# Single mutations in a nanobody directed at a carbohydrate-binding domain-containing protein

The target is a carbohydrate-binding domain-containing protein from Eubacteriales, possibly a single domain of it, with the sequence: MEYQVHTIGTRAELPACPVFLIDHFQWTCRRRPAAWGRMGYLRDTGLCVELVCEERDPLRVYHNPQDPVCRDSALEAFFAFGDLPGEPVRNDGFYCNFELNANGAMYAKLGRGRKNRRPLTPEEYALCSPRAQLGAQSWSAELTVPEALLASQLGRAPFSPGGQFFCNFYKISESPDIEHYVSFSPVDSEKPNFHLPECFARAVLI

The starting binder is a nanobody (VHH) of 114 residues: QVQLQESGGGLVQAGGSLRLSCAASGSLDGINLMGWYRQAPGKQREFVAISYTRSTFYAGSVKGRFTISRDNAKNTVYLQMNSLEPEDTAVYYCNVVIRSGNYWGQGTQVTVSA

The target site combines strand residues (Leu21, Asp23, His24, Ala35, Trp36, Arg38 and Val52), helical residues (Glu13, Pro15 and Ala16) and loop residues (Met1, Pro18, Val19, Ala34, Glu54, Gln137 and Ser138). It thus offers both nonpolar surface and charged groups. Numbering is sequential along each chain and follows no antibody scheme.

None of these binders has been made or assayed, and all structures and effects on binding are computed. Each step introduces a mutation into the reference, meaning the best design so far, and is compared with it. The first reference is the starting nanobody, for which no binding mode can be assigned with confidence.

## Step 1: S55K

Binder Ser55, in CDR2, is replaced by a long, positively charged lysine. Without a dependable model of the complex, the serine has no known partner. Predicted affinity decreases, and the mutation is discarded. The variant's placement is also uncertain, so no contact accounts for the loss.

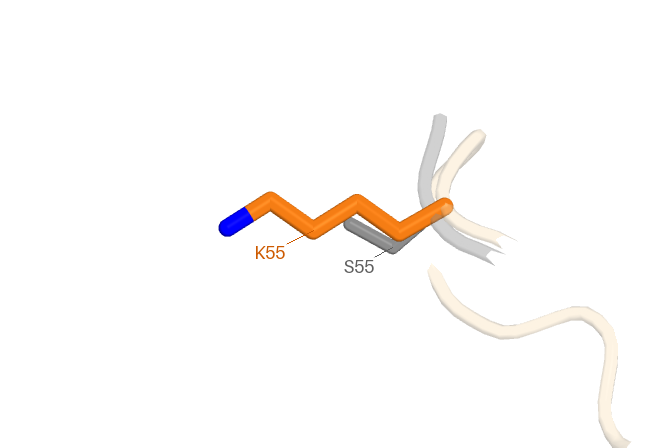
Close-up of S55K with the old binder overlaid on the new pose, old side chain in gray and new in orange; target residues, blue in these views, are too distant to be drawn. The close-ups each come from a single predicted structure, whose polar contacts are dashed; only those that persist from model to model count as bonds in the text.

## Step 2: Y52R

Arginine replaces the aromatic Tyr52 of the binder's CDR2, whose contacts are likewise undefined. The mutation is computed to be unfavorable, and tyrosine stays. No reliable complex emerges with Arg52. Giving up a ring that can cover nonpolar surface may be costly, although this model cannot show it.

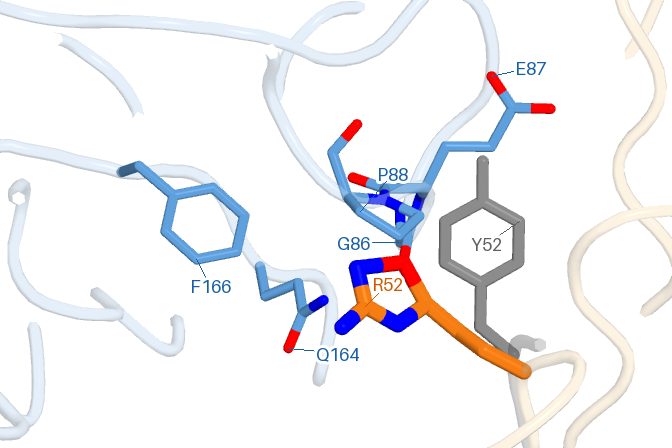
Y52R, with the old binder overlaid on the new pose, beside target Gly86, Glu87, Pro88, Gln164 and Phe166.

## Step 3: S55N

Binder Ser55, still without an assigned partner, becomes asparagine, a somewhat larger neutral hydrogen-bonding residue. Predicted affinity decreases and the reference is unchanged. The binding mode remains unresolved. Since both lysine and asparagine fare worse than serine, added charge is unlikely to be the whole explanation at this position.

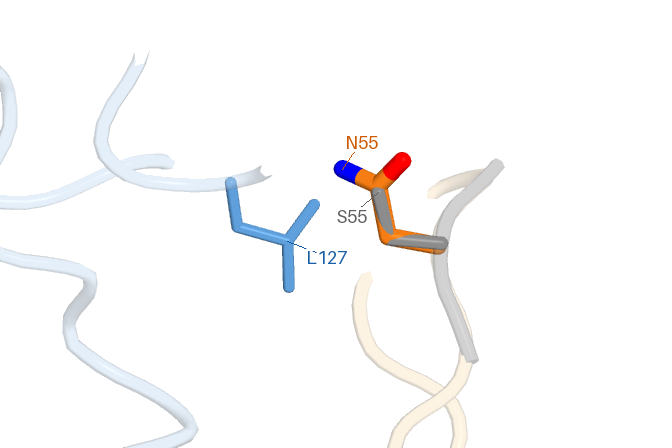
S55N, with the old binder overlaid on the new pose, near target Leu127.

## Step 4: I50D

At the start of the binder's CDR2, the hydrophobic Ile50, which has no established contact, is exchanged for aspartate. This exchange is computed to be unfavorable and is not retained. The variant again lacks a trustworthy orientation. A carboxylate is expensive to bury, which could matter if this position faces nonpolar surface.

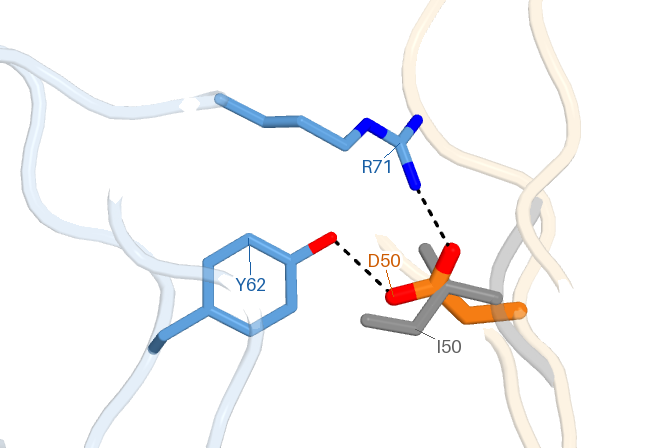
I50D, with the old binder overlaid on the new pose, near target Tyr62 and Arg71.

## Step 5: V97P

Val97 in the binder's CDR3, also with no defined partner yet, is changed to proline. The result is a decrease in predicted affinity, so valine is kept. Pro97 yields no interpretable interface. Proline removes a backbone NH and restricts the chain, and it may disturb the base of the loop.

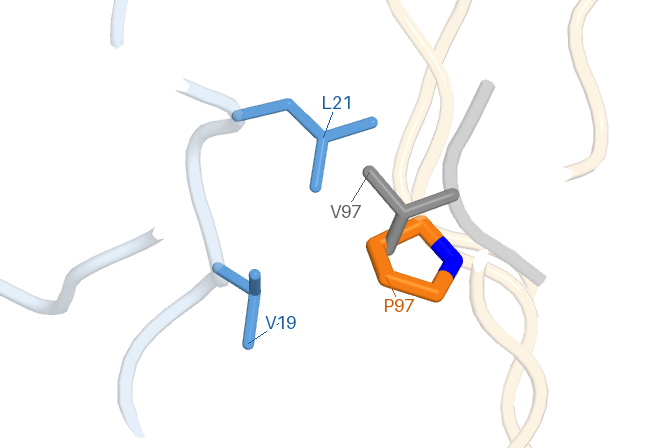
V97P, shown with target Val19 and Leu21.

## Step 6: R54L

Leucine replaces Arg54 in the binder's CDR2, removing a positive charge that has no assignable contact. Predicted affinity increases substantially, and R54L becomes the reference.

The complex now has a defined binding mode, in which binder Leu54 forms a backbone hydrogen bond to target Glu54 (the shared number is coincidental). Arginine might seem the natural neighbor for a glutamate, but this bond requires no charged side chain. A shorter, less flexible residue may let CDR2 settle against the target, though the bond alone does not explain so large a gain.

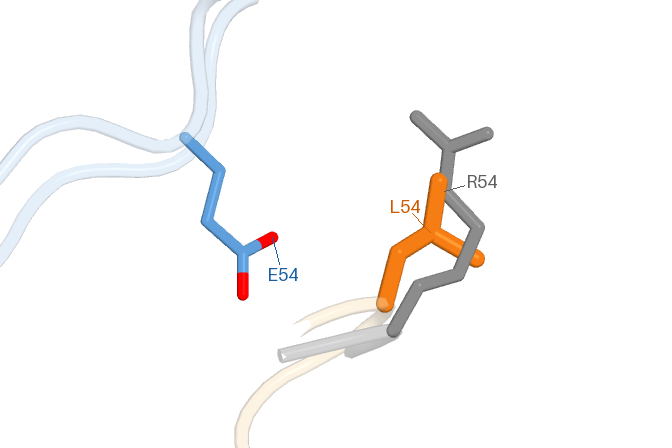
R54L, shown with target Glu54.

## Step 7: T53Y

In the new reference, binder Thr53 of CDR2 hydrogen-bonds to target Glu54. It is mutated to the much larger tyrosine. The change is computed to be strongly unfavorable and is dropped. Tyr53 lies against target Ala34, but the bond to Glu54 is gone. A hydroxyl close to the backbone can evidently reach the glutamate where one at the tip of a ring does not, and the packing seems insufficient compensation.

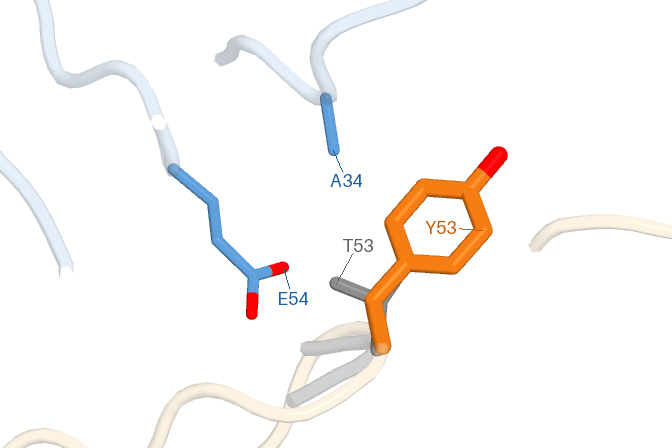
T53Y, shown with target Ala34 and Glu54.

## Step 8: V97F

Binder Val97 now rests against target Val19 and Leu21. Phenylalanine preserves its nonpolar character while adding volume. Predicted affinity decreases sharply, leaving R54L as the reference. The variant can no longer be placed reliably on the target. The ring is probably too large for the space that valine fills.

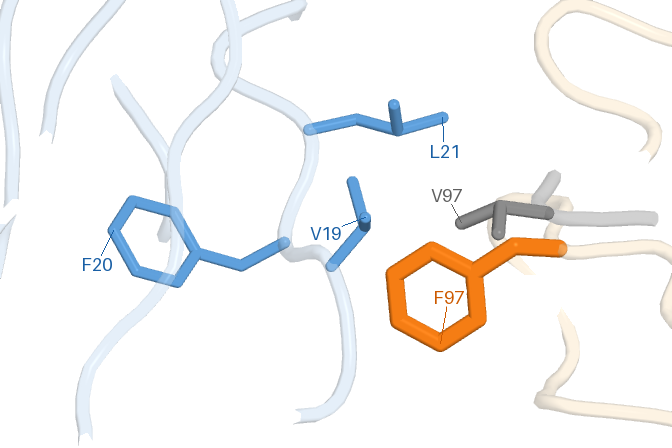
V97F, shown with target Val19, Phe20 and Leu21.

## Step 9: L54T

Binder Leu54, which makes the backbone hydrogen bond to target Glu54, is replaced by the smaller, polar threonine. This mutation is computed to be unfavorable, and leucine remains. Thr54 does hydrogen-bond to Glu54, but the earlier backbone bond is no longer seen. Leucine outperforms both threonine and arginine, which suggests that nonpolar bulk supports the loop better here than a polar partner for the glutamate.

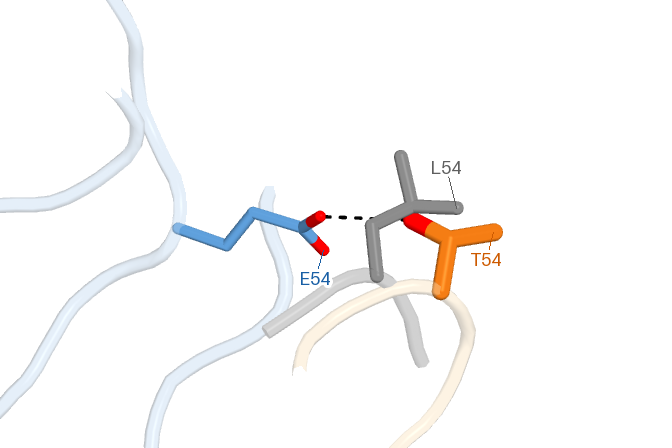
L54T, shown with target Glu54.

## Step 10: S55V

In the reference, binder Ser55 lies against target Glu54 and hydrogen-bonds to it through both backbone and side-chain interactions. Valine substitutes a compact, branched hydrocarbon for the hydroxyl-bearing side chain. Predicted affinity increases, and R54L/S55V becomes the reference.

Val55 gives up the side-chain bond but keeps the backbone bond, and it packs against both Glu54 and Gln137 of the target. Its neighbors in the binder gain contacts too: Thr53 meets target Ala34 and adds a backbone hydrogen bond to Glu54, while Leu54 now leans on that glutamate. Valine therefore appears to seat the whole turn more closely. Lysine and asparagine, both longer and polar, brought no such benefit, although they were assessed before R54L.

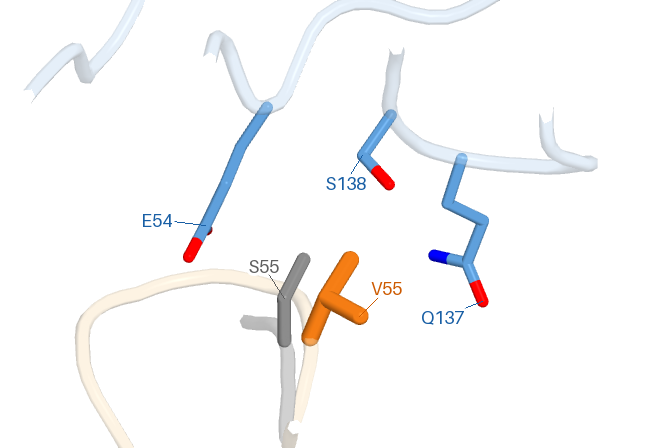
S55V, shown with target Glu54, Gln137 and Ser138.

## Step 11: I31L

Ile31 in the binder's CDR1 has no persistent contact with the target, and it is changed to its isomer leucine. The mutation is computed to be favorable, making I31L/R54L/S55V the reference. Leu31 only grazes target Leu21, and a hydrogen bond from binder framework Tyr37 to target Arg38 is lost. These contacts do not explain the gain, which might instead arise from how the altered branching shapes CDR1.

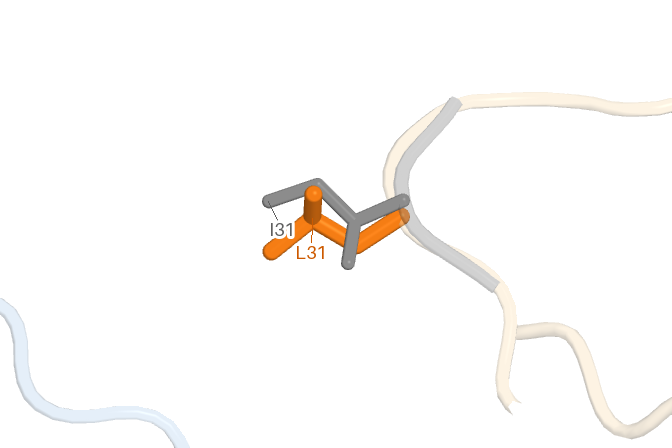
I31L, with no target residue near enough to be drawn.

## Step 12: N102V

Binder Asn102 in CDR3 hydrogen-bonds to the backbone of target Val19. With valine in its place, predicted affinity decreases, so asparagine is retained. Val102 makes only marginal contact with Val19 and has no side-chain group able to form the bond. Although the target residue is hydrophobic, the part it presents here is its polar main chain, which likely favors an amide.

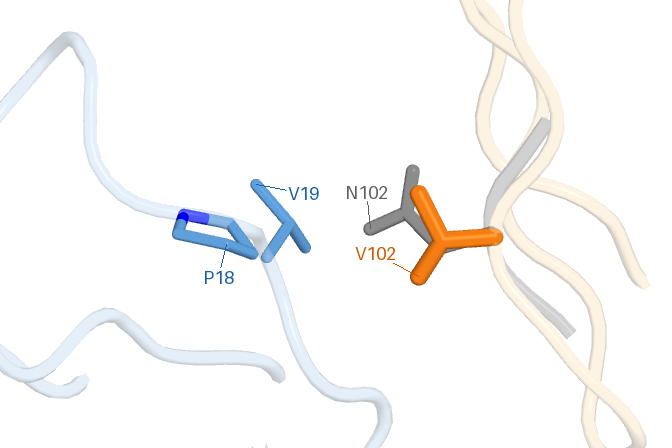
N102V, shown with target Pro18 and Val19.

## Step 13: V97R

Binder Val97, still packed against target Val19 and Leu21, is mutated to arginine. A large decrease in predicted affinity follows, and the mutation is discarded. The complex loses its defined geometry. Arginine probably combines two penalties, excess length and a charge that these nonpolar partners cannot offset.

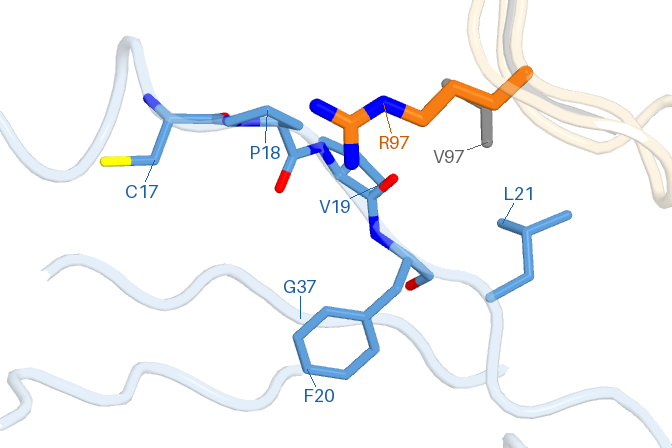
V97R, with the variant overlaid on the earlier design's pose, among target Cys17, Pro18, Val19, Phe20, Leu21 and Gly37.

## Step 14: V97F

Phenylalanine again replaces binder Val97 at its contact with target Val19 and Leu21, this time in a reference that also carries S55V and I31L. It is computed to be strongly unfavorable, and valine stays. As in step 8, no dependable binding mode remains. The gains in the other loops apparently create no room for a ring, consistent with a local limit on size.

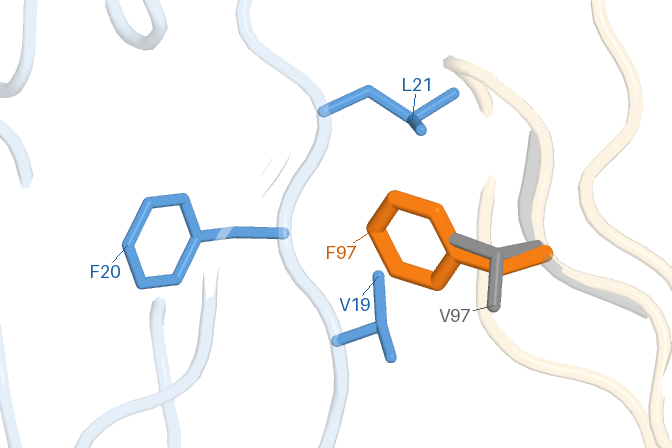
V97F in the I31L/R54L/S55V background, shown with target Val19, Phe20 and Leu21.

## Step 15: R99L

Arg99 in the binder's CDR3 forms a salt bridge with target Asp23, hydrogen-bonds to that residue's backbone, and packs against Asp23 and His24. It is replaced by leucine, the same substitution made at position 54. Predicted affinity decreases steeply, and the reference stands. The variant has no well-defined position on the target. Leucine can supply neither the charge nor the side-chain hydrogen bond, so the loss suggests that this arginine anchors CDR3.

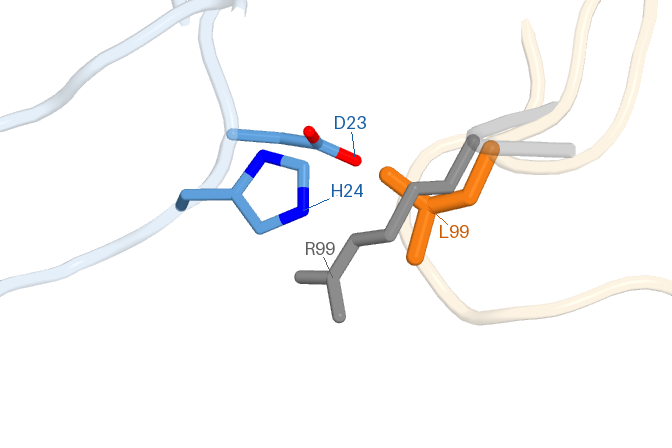
R99L, with the variant overlaid on the earlier design's pose, beside target Asp23 and His24.

## Step 16: R99Y

Binder Arg99, engaged with target Asp23 and His24, is exchanged for tyrosine, which is large and can donate a hydrogen bond but is uncharged. The mutation is computed to be strongly unfavorable and is not kept. The nanobody adopts a different pose, with Tyr99 merely brushing target Arg43. Together with R99L, this implies that bulk and a hydroxyl cannot replace the guanidinium group's pairing with Asp23.

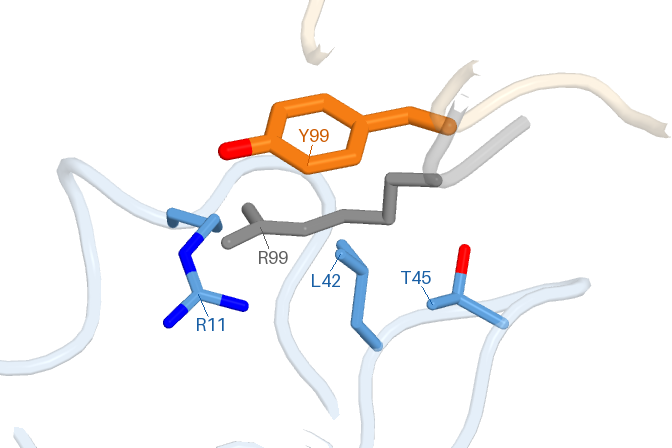
R99Y, with the old binder overlaid on the new pose, near target Arg11, Leu42 and Thr45.

## I31L/R54L/S55V and the requirements of the site

The best design overall is I31L/R54L/S55V, with a confidently modelled interface and a predicted affinity far above that of the starting nanobody. Its sequence is: QVQLQESGGGLVQAGGSLRLSCAASGSLDGLNLMGWYRQAPGKQREFVAISYTLVTFYAGSVKGRFTISRDNAKNTVYLQMNSLEPEDTAVYYCNVVIRSGNYWGQGTQVTVSA

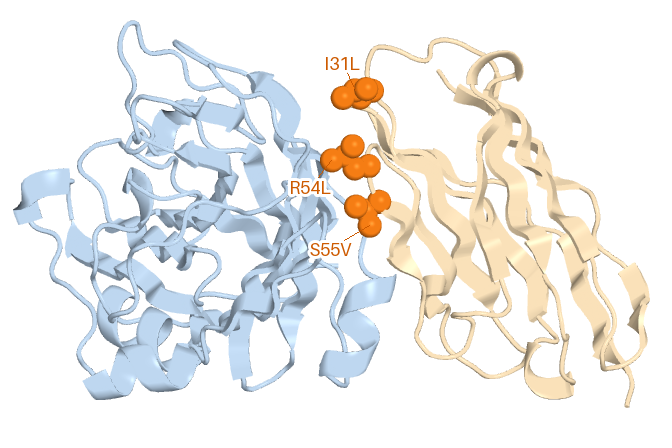
The whole final complex, with the target in pale blue, the binder in pale orange and the side chains that differ from the start as orange spheres.

The predictions favor a nonpolar center supported by polar contacts from CDR2 and CDR3. Binder Leu33 covers target Val19, Leu21 and Trp36, and binder Tyr52 spans Leu21, Ala34, Trp36 and Glu54. Binder Ile50 and Phe57 also meet Trp36, with Phe57 reaching Val52, while framework Phe47 rests on target Pro15. Leu33, Phe47 and Phe57 were never varied, so their roles rest on the model alone. Binder position 97 is best served by a compact valine against target Val19 and Leu21.

Around target Glu54, the predictions favor backbone hydrogen bonds from binder positions 53 to 55, with a small hydroxyl-bearing residue at 53 and aliphatic leucine and valine at 54 and 55. In CDR3 they favor arginine at 99 for target Asp23 and asparagine at 102 for the backbone of target Val19. Leucine is preferred to isoleucine at binder position 31, for reasons that remain unclear.

The changes computed to be unfavorable, and so best avoided, are charges at binder positions 50 and 52, a bulky ring at 53, polar replacements for the aliphatic residues at 54 and 55, proline or large residues at 97, and removal of the charged group at 99 or the amide at 102.